# Substitutions in a minibinder against an actinomycete putative restriction endonuclease domain

The starting design was an 84-residue minibinder that sat against its target through a strand, a short helix and the adjoining loops. The target was a putative restriction endonuclease domain-containing protein from Actinomycetes, possibly a single domain of it. All structures and outcomes here were computed, and none was checked by experiment.

Target sequence: MPGSVEAIQHVDLDLELVPADQPGHSRRPDLVVVHRSAVERVHAERGLLRASEALLVVEIVAPGSQRTDSVAKRGEYADAGIPHHWIVDITEPVSLVACHLAGDIGYQDDGAVTGTFTATEPLPVRIDLIALL

Starting design: EYNLGPALANPSKLFSPGSNFSLHYAFDEENGKMIVTVRVYDGGDELEKYEFEYDEDSEEEYKKVVKEEKKLMKKIKKFIKKNQ

Backbone model:
Amino acid sequence: MPGSVEAIQHVDLDLELVPADQPGHSRRPDLVVVHRSAVERVHAERGLLRASEALLVVEIVAPGSQRTDSVAKRGEYADAGIPHHWIVDITEPVSLVACHLAGDIGYQDDGAVTGTFTATEPLPVRIDLIALL
Amino acid sequence: EYNLGPALANPSKLFSPGSNFSLHYAFDEENGKMIVTVRVYDGGDELEKYEFEYDEDSEEEYKKVVKEEKKLMKKIKKFIKKNQ
């Protein structure tokens, strides 16, 4: 039932990686996809979205961005248990690396895709990567 | 299939990290529309709300939608700056 999801930009996501008696560790992904119930919970509680509610996080890498930051984020998102993570590099040619959790080994991917990206998980999408420029 | 192109084409990272807004893209399957809601906040309180929609499978409207998103982002940037 993909109609029950929302994609959200410019919000903080609690990664839930620190002990309960410590301040939370959060990131602001370029895009996060959650079930609508998570949005309703945040509205009612006035809190943060949680990694356990996230289906997908997307990071967009621009020319001049630090690649070590992308590696660190990938590790953190995997540690947080987020099932899907996309890394979009807008350096020509525009590419997308689609990562998914692979048990204990963290994220696995099949390399960069250019042109058109399609997926059925976590939701059915078709993206014309060239049009993103 | 869902068209997330407009969401990815206008990344909010062009705004400062302290900017008080969010964009929500929700799918309305009954009407075949993507509904975009932009909320502007001050300390957790919603100050403004903007809504628009686009056909979720309309490739010919892609450039038009991205242009409208950029236009809205400029308007919101002015609003946020005015209220700082």

The binder's first strand ran alongside target residues V5 to Q9, with binder L23 and Y25 forming backbone hydrogen bonds to target Q9 and A7, respectively. From the first helix, L4 rested on target V125, and L8 reached a hydrophobic patch formed by target V58, I127 and L132. Substitutions always refer to the binder, and each variant was made from, and compared with, the current lead.

## 1. Y2V/P17E/Y25M

Binder Y2 lay against target P124 and made backbone hydrogen bonds with P124 and R126. P17 grazed target R28, and Y25 covered target A7 and Q9.

The combination was computed to be strongly unfavorable and was dropped. The variant could not be placed reliably on the target. Losing either aromatic ring may have removed useful packing, but the effects were not separated.

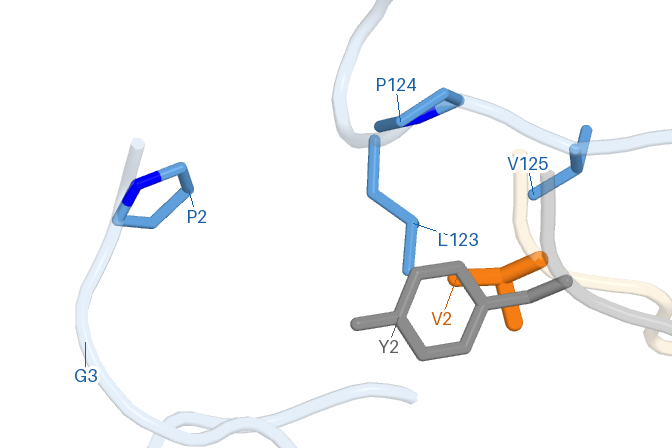
Y2V is shown near target L123, P124 and V125, with the old side chain in gray, the new one in orange and target residues in blue. The close-ups each come from a single predicted structure, whose polar contacts are dashed; a bond that most other predictions lack is treated as absent in the text.

## 2. K13G/L23I/Y25L

Binder K13 formed a salt bridge with target D30 and a hydrogen bond to the backbone of target I60. L23 and Y25 paired with the target strand at Q9 and A7.

This variant came out far behind in the prediction, with no dependable binding mode. Glycine cannot form the salt bridge, and changing both strand residues may also have disturbed the pairing.

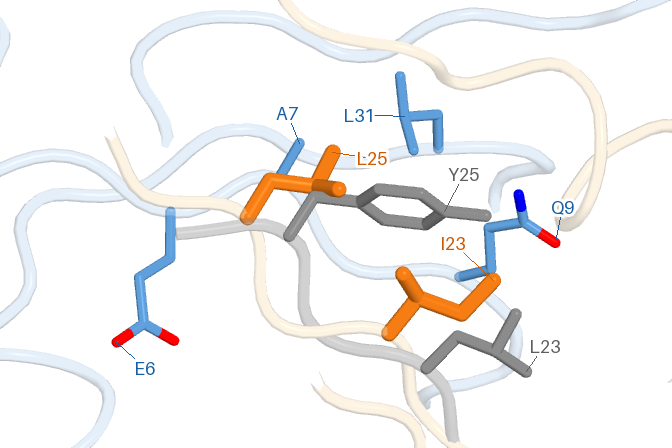
Y25L and L23I are overlaid on the earlier design's pose, beside target E6, A7, Q9 and L31.

## 3. N10D/F21L

Binder N10 made only marginal contact with target Q9, while F21 leaned on target H10.

The pair was expected to reduce affinity and was not kept. Its placement was uncertain, so the contacts could not show whether the added charge or the lost ring mattered more.

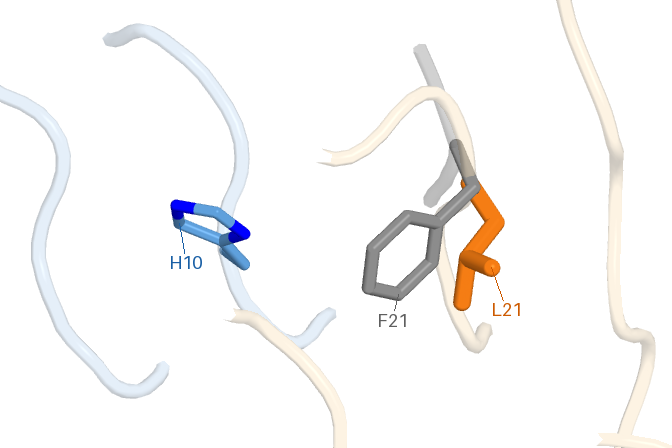
F21L is shown next to target H10.

## 4. Y25E/G44P

Binder Y25 lay across target A7 and Q9, and G44, in a loop, just reached target R46.

These substitutions were predicted to diminish binding sharply, and no credible complex emerged. Glutamate is charged and favors strands less than tyrosine does, while proline restricts a loop that glycine leaves flexible. Either could have been responsible.

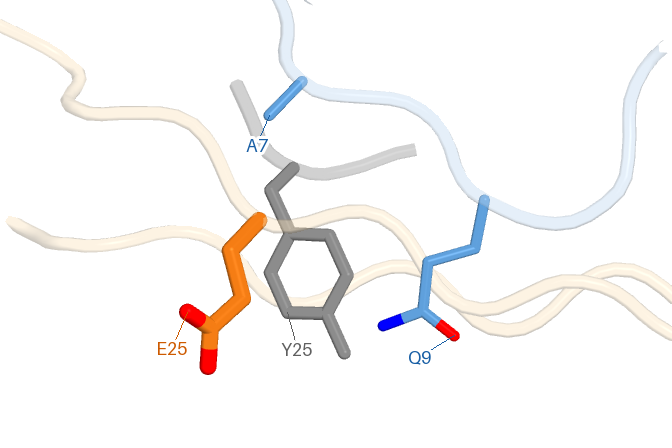
Y25E is overlaid on the earlier design's pose, with target A7 and Q9.

## 5. E1H/L8A

Binder E1 rested against target R126, and L8 occupied the patch of target V58, I127 and L132.

The change was expected to hurt considerably, leaving the starting design as the current lead. The variant had no well-defined position. Alanine was probably too short to fill the hydrophobic patch, although E1H may have contributed.

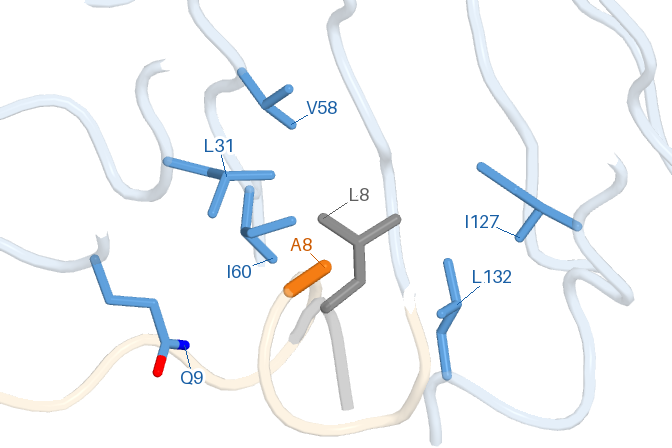
L8A is shown among target L31, V58, I60, I127 and L132.

## 6. F21I/G44Y

The ring of binder F21 contacted target H10, whereas G44, lacking a side chain, only brushed target R46.

The variant came out ahead in the prediction and became the current lead. Y44 lay against target V42, H43 and R46 and hydrogen-bonded to the backbone of R46 and G47. The binder also shifted: I21 paired with the backbone of target Q9, N20 met target I8, and S22 hydrogen-bonded to target E6, while K13 left target D30 and I60. Tyrosine's broad ring and polar tip plausibly suited this end of a target helix, but its effect could not be separated from that of F21I.

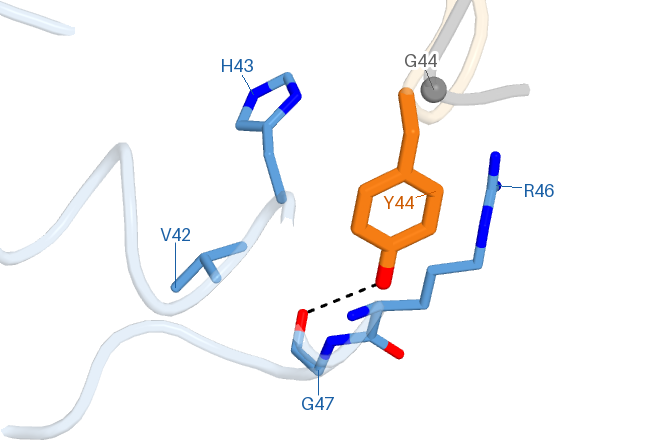
G44Y is shown with target V42, H43, R46 and G47, the old binder superposed on the new pose.

## 7. Y2S/P6H/D45E

In the current lead, Y2 nestled against target V5, L123 and P124 and kept its backbone bond to P124. Binder P6 and D45 scarcely reached target Q9 and R46, respectively.

A large reduction in affinity was expected, and the variant was discarded. No trustworthy pose was found. Serine probably could not cover the nonpolar surface under Y2, though the loss of the helix proline or the change at position 45 may also have mattered.

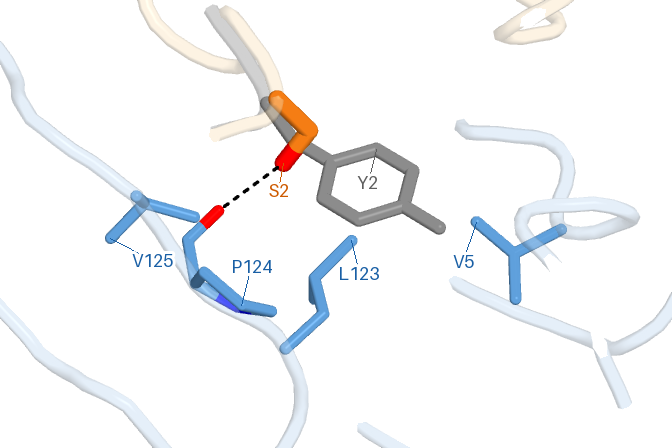
Y2S is shown beside target V5, L123, P124 and V125.

## 8. P11M

Binder P11, in the loop after the first helix, sat against target I60.

This substitution alone was computed to be highly unfavorable, and the binder's position became uncertain. Since methionine is also nonpolar, the site likely depended on proline's compact shape or its restraint of the backbone.

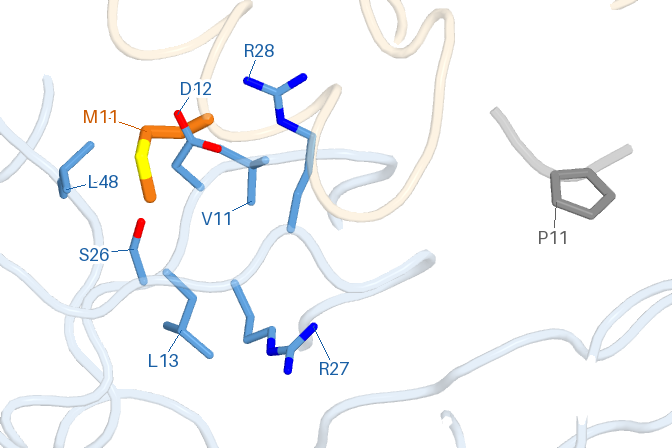
P11M is overlaid on the earlier design's pose, near target V11, D12, L13 and R28.

## 9. D28E

Binder D28, in the first strand, had no persistent contact with the target.

Lengthening it by a methylene group was predicted to boost binding greatly, and D28E was carried forward. E28 made no lasting contact either, but the binder moved again. L23 replaced I21 as the backbone partner of target Q9, and H24 replaced S22 in bonding to target E6, restoring the starting alignment of the strands. The I21 backbone now bonded to target H10, and N20 left target I8. This realignment may underlie the gain, but the contacts did not explain how E28 brought it about.

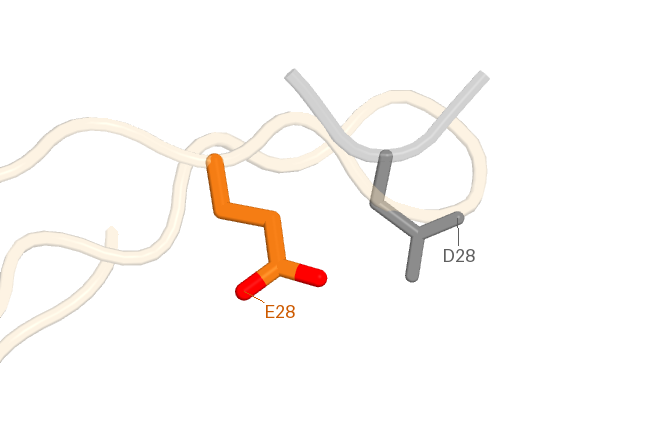
D28E is shown with the old binder superposed on the new pose and no target residue close enough to draw.

## 10. A9V/F15L

Binder A9 touched target L132, and F15 spanned target Q9 and H10.

The pair came out behind in the prediction and was set aside. V9 still met target L132, but L15 retained only target H10, and binder L8 lost target I127. New backbone hydrogen bonds from S16 to target H10 and from P17 to target R28 apparently did not make up for the lost packing.

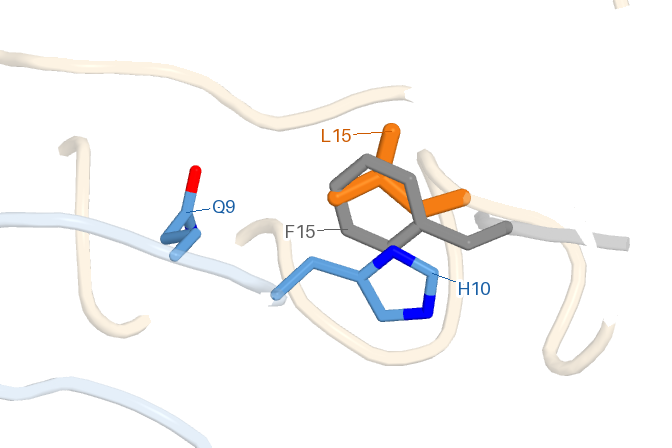
F15L is shown with target Q9 and H10.

## 11. G5L/L8I

Binder G5 lay at the edge of target L132, while L8 was seated among target L31, V58, I127 and L132.

Predicted binding was essentially unchanged, so the current lead stayed. L5 gained contact with target A131 and L132, whereas I8 kept only L132. A gain at position 5 may have offset a poorer fit of the β-branched isoleucine.

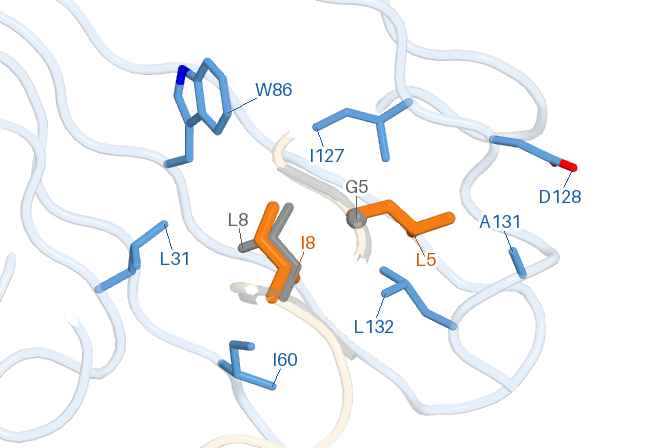
L8I and G5L are shown near target L31, I127, A131 and L132.

## 12. E1P/G5Q/A7L

Binder E1 now rested on target P124, and G5 hardly touched target L132. Binder A7 contacted target L31 and hydrogen-bonded through its backbone to target Q9.

Together the substitutions were expected to enhance affinity, and all were adopted. P1 met target V125, and Q5 lay along target I127 and D128, bonding to the D128 backbone. L7 kept the bond to target Q9 while packing against target A7, Q9 and L31, and the side chain of binder Y25 gave up its contacts with target A7 and Q9. The longer helix side chains probably filled available space, although no substitution was tested alone.

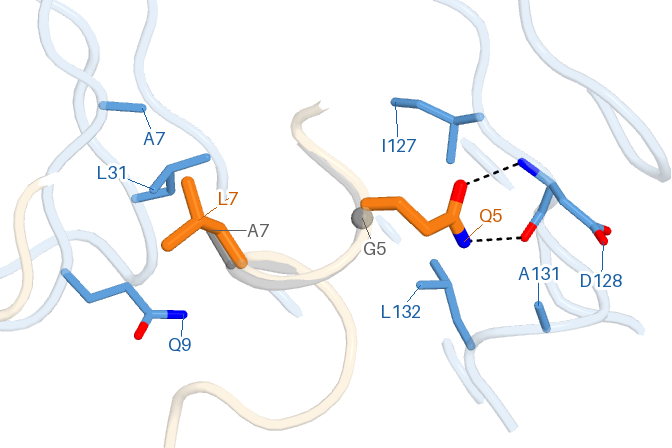
A7L and G5Q are shown with target A7, Q9, L31, I127 and D128.

## 13. L7R/L8N

Binder L7 covered target A7, Q9 and L31, and L8 pressed against target I127 and L132.

The polar replacements were computed to be unfavorable and were rejected. R7 only skimmed target A131, N8 had no stable partner, and Q5 lost target I127 and D128, although Y25 regained target A7. The helix seemed to loosen without its leucines, as would be expected on a largely hydrophobic surface.

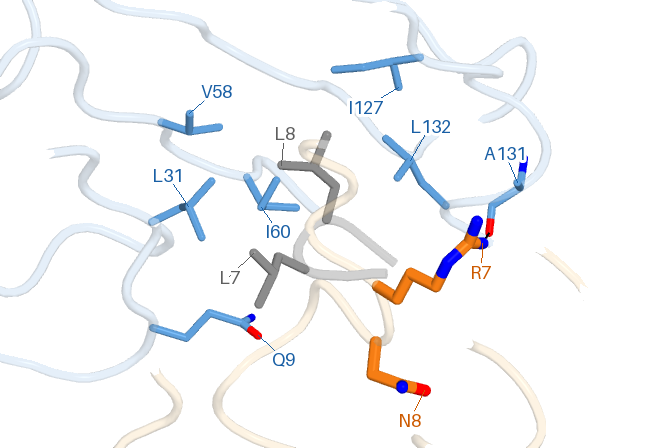
L7R and L8N are shown among target Q9, L31, I127, A131 and L132.

## 14. F15L/S16H/L23F

Binder F15 lay over target Q9 and H10, and S16 lightly touched H10. L23 engaged target Q9 through both backbone and side chain.

The prediction put this variant far behind the current lead. L15 again lost target Q9, H16 and F23 kept their predecessors' contacts, and P17 gained a backbone hydrogen bond to target R28. The recurring loss pointed to F15L as a contributor, but the contacts did not account for the size of the drop.

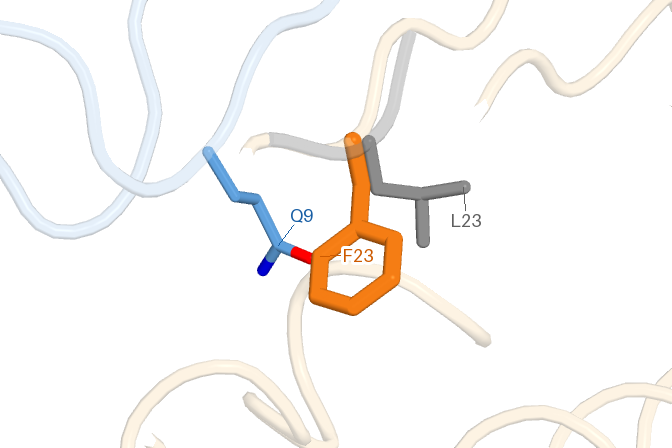
L23F is shown beside target Q9.

## 15. Y25F

By this stage, binder Y25 held target A7 only through backbone pairing.

Removing its hydroxyl was computed to be roughly neutral, and tyrosine was retained. F25 made the same backbone pairing, suggesting that the hydroxyl was dispensable in this setting.

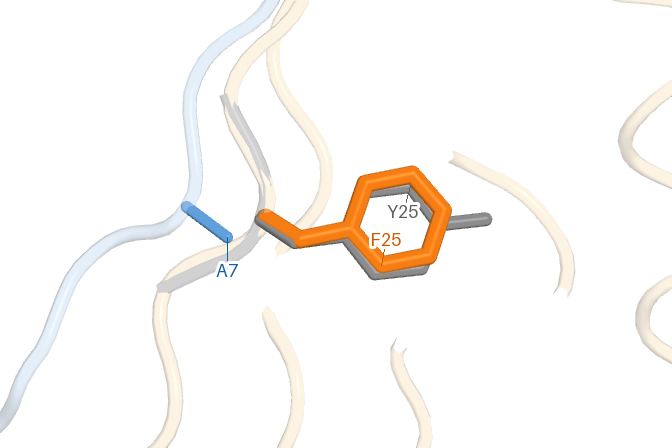
Y25F is shown next to target A7.

## 16. P1L/L7V

Binder P1 sat on target V125, and L7 reached target A7, Q9 and L31.

This pair was predicted to diminish binding and was not adopted. L1 spread over target P124, V125 and R126. V7 kept target Q9 and L31 but fell short of target A7, and binder L23 no longer packed against Q9. Thinner packing where helix and strand meet may have outweighed the added contact at the terminus.

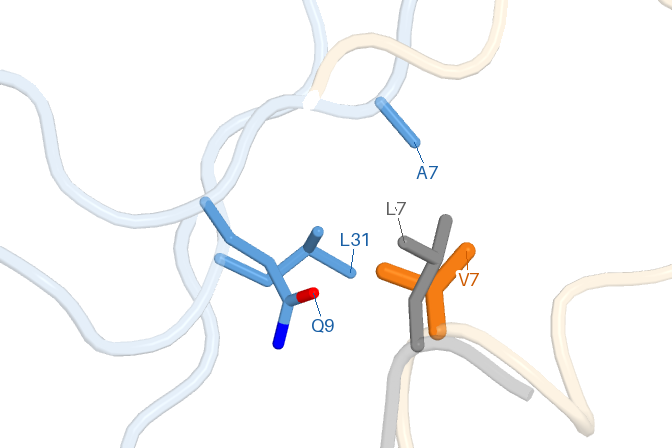
L7V is shown with target A7, Q9 and L31.

## Final design and what the target favors

The best design was variant 12, which carried E1P/G5Q/A7L/F21I/D28E/G44Y. It came out far ahead of the starting design in the prediction, and its interface was modelled with confidence.

Final design: PYNLQPLLANPSKLFSPGSNISLHYAFEEENGKMIVTVRVYDGYDELEKYEFEYDEDSEEEYKKVVKEEKKLMKKIKKFIKKNQ

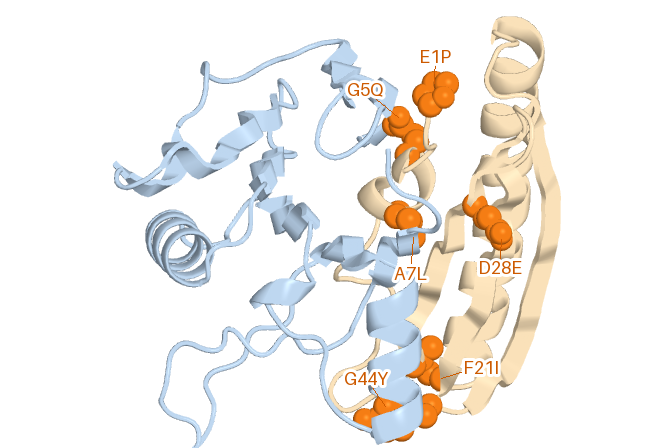
The final complex is shown with the target in pale blue, the binder in pale orange and side chains that differ from the start as orange spheres.

The predictions favored a binder strand paired with the target's, with L23, Y25 and F27 opposite target Q9, A7 and V5, and H24 bonded to target E6. Glutamate at binder position 28 was strongly favored over aspartate, apparently for an indirect reason. Position 25 accepted tyrosine or phenylalanine. Variants with methionine, leucine or glutamate there fared poorly, though all carried other substitutions and were made from the starting design.

On the binder's first helix, the favored designs had leucine at position 7 against target A7, Q9 and L31, and at position 8 against target I127 and L132. Beside them, L4 covered target W86 and V125, and glutamine at position 5 reached the backbone of target D128. The loops supplied Y2 at target P124, P11 at target I60, F15 at target Q9 and H10, and Y44 at target V42, H43 and R46. A salt bridge also joined binder E59 to target R126, but it was never varied.

The predictions argued most directly against replacing binder P11 with methionine. On the weaker evidence of combined substitutions, they also disfavored shorter or polar side chains in place of L7 and L8, and the loss of the aromatic rings at positions 2 and 15.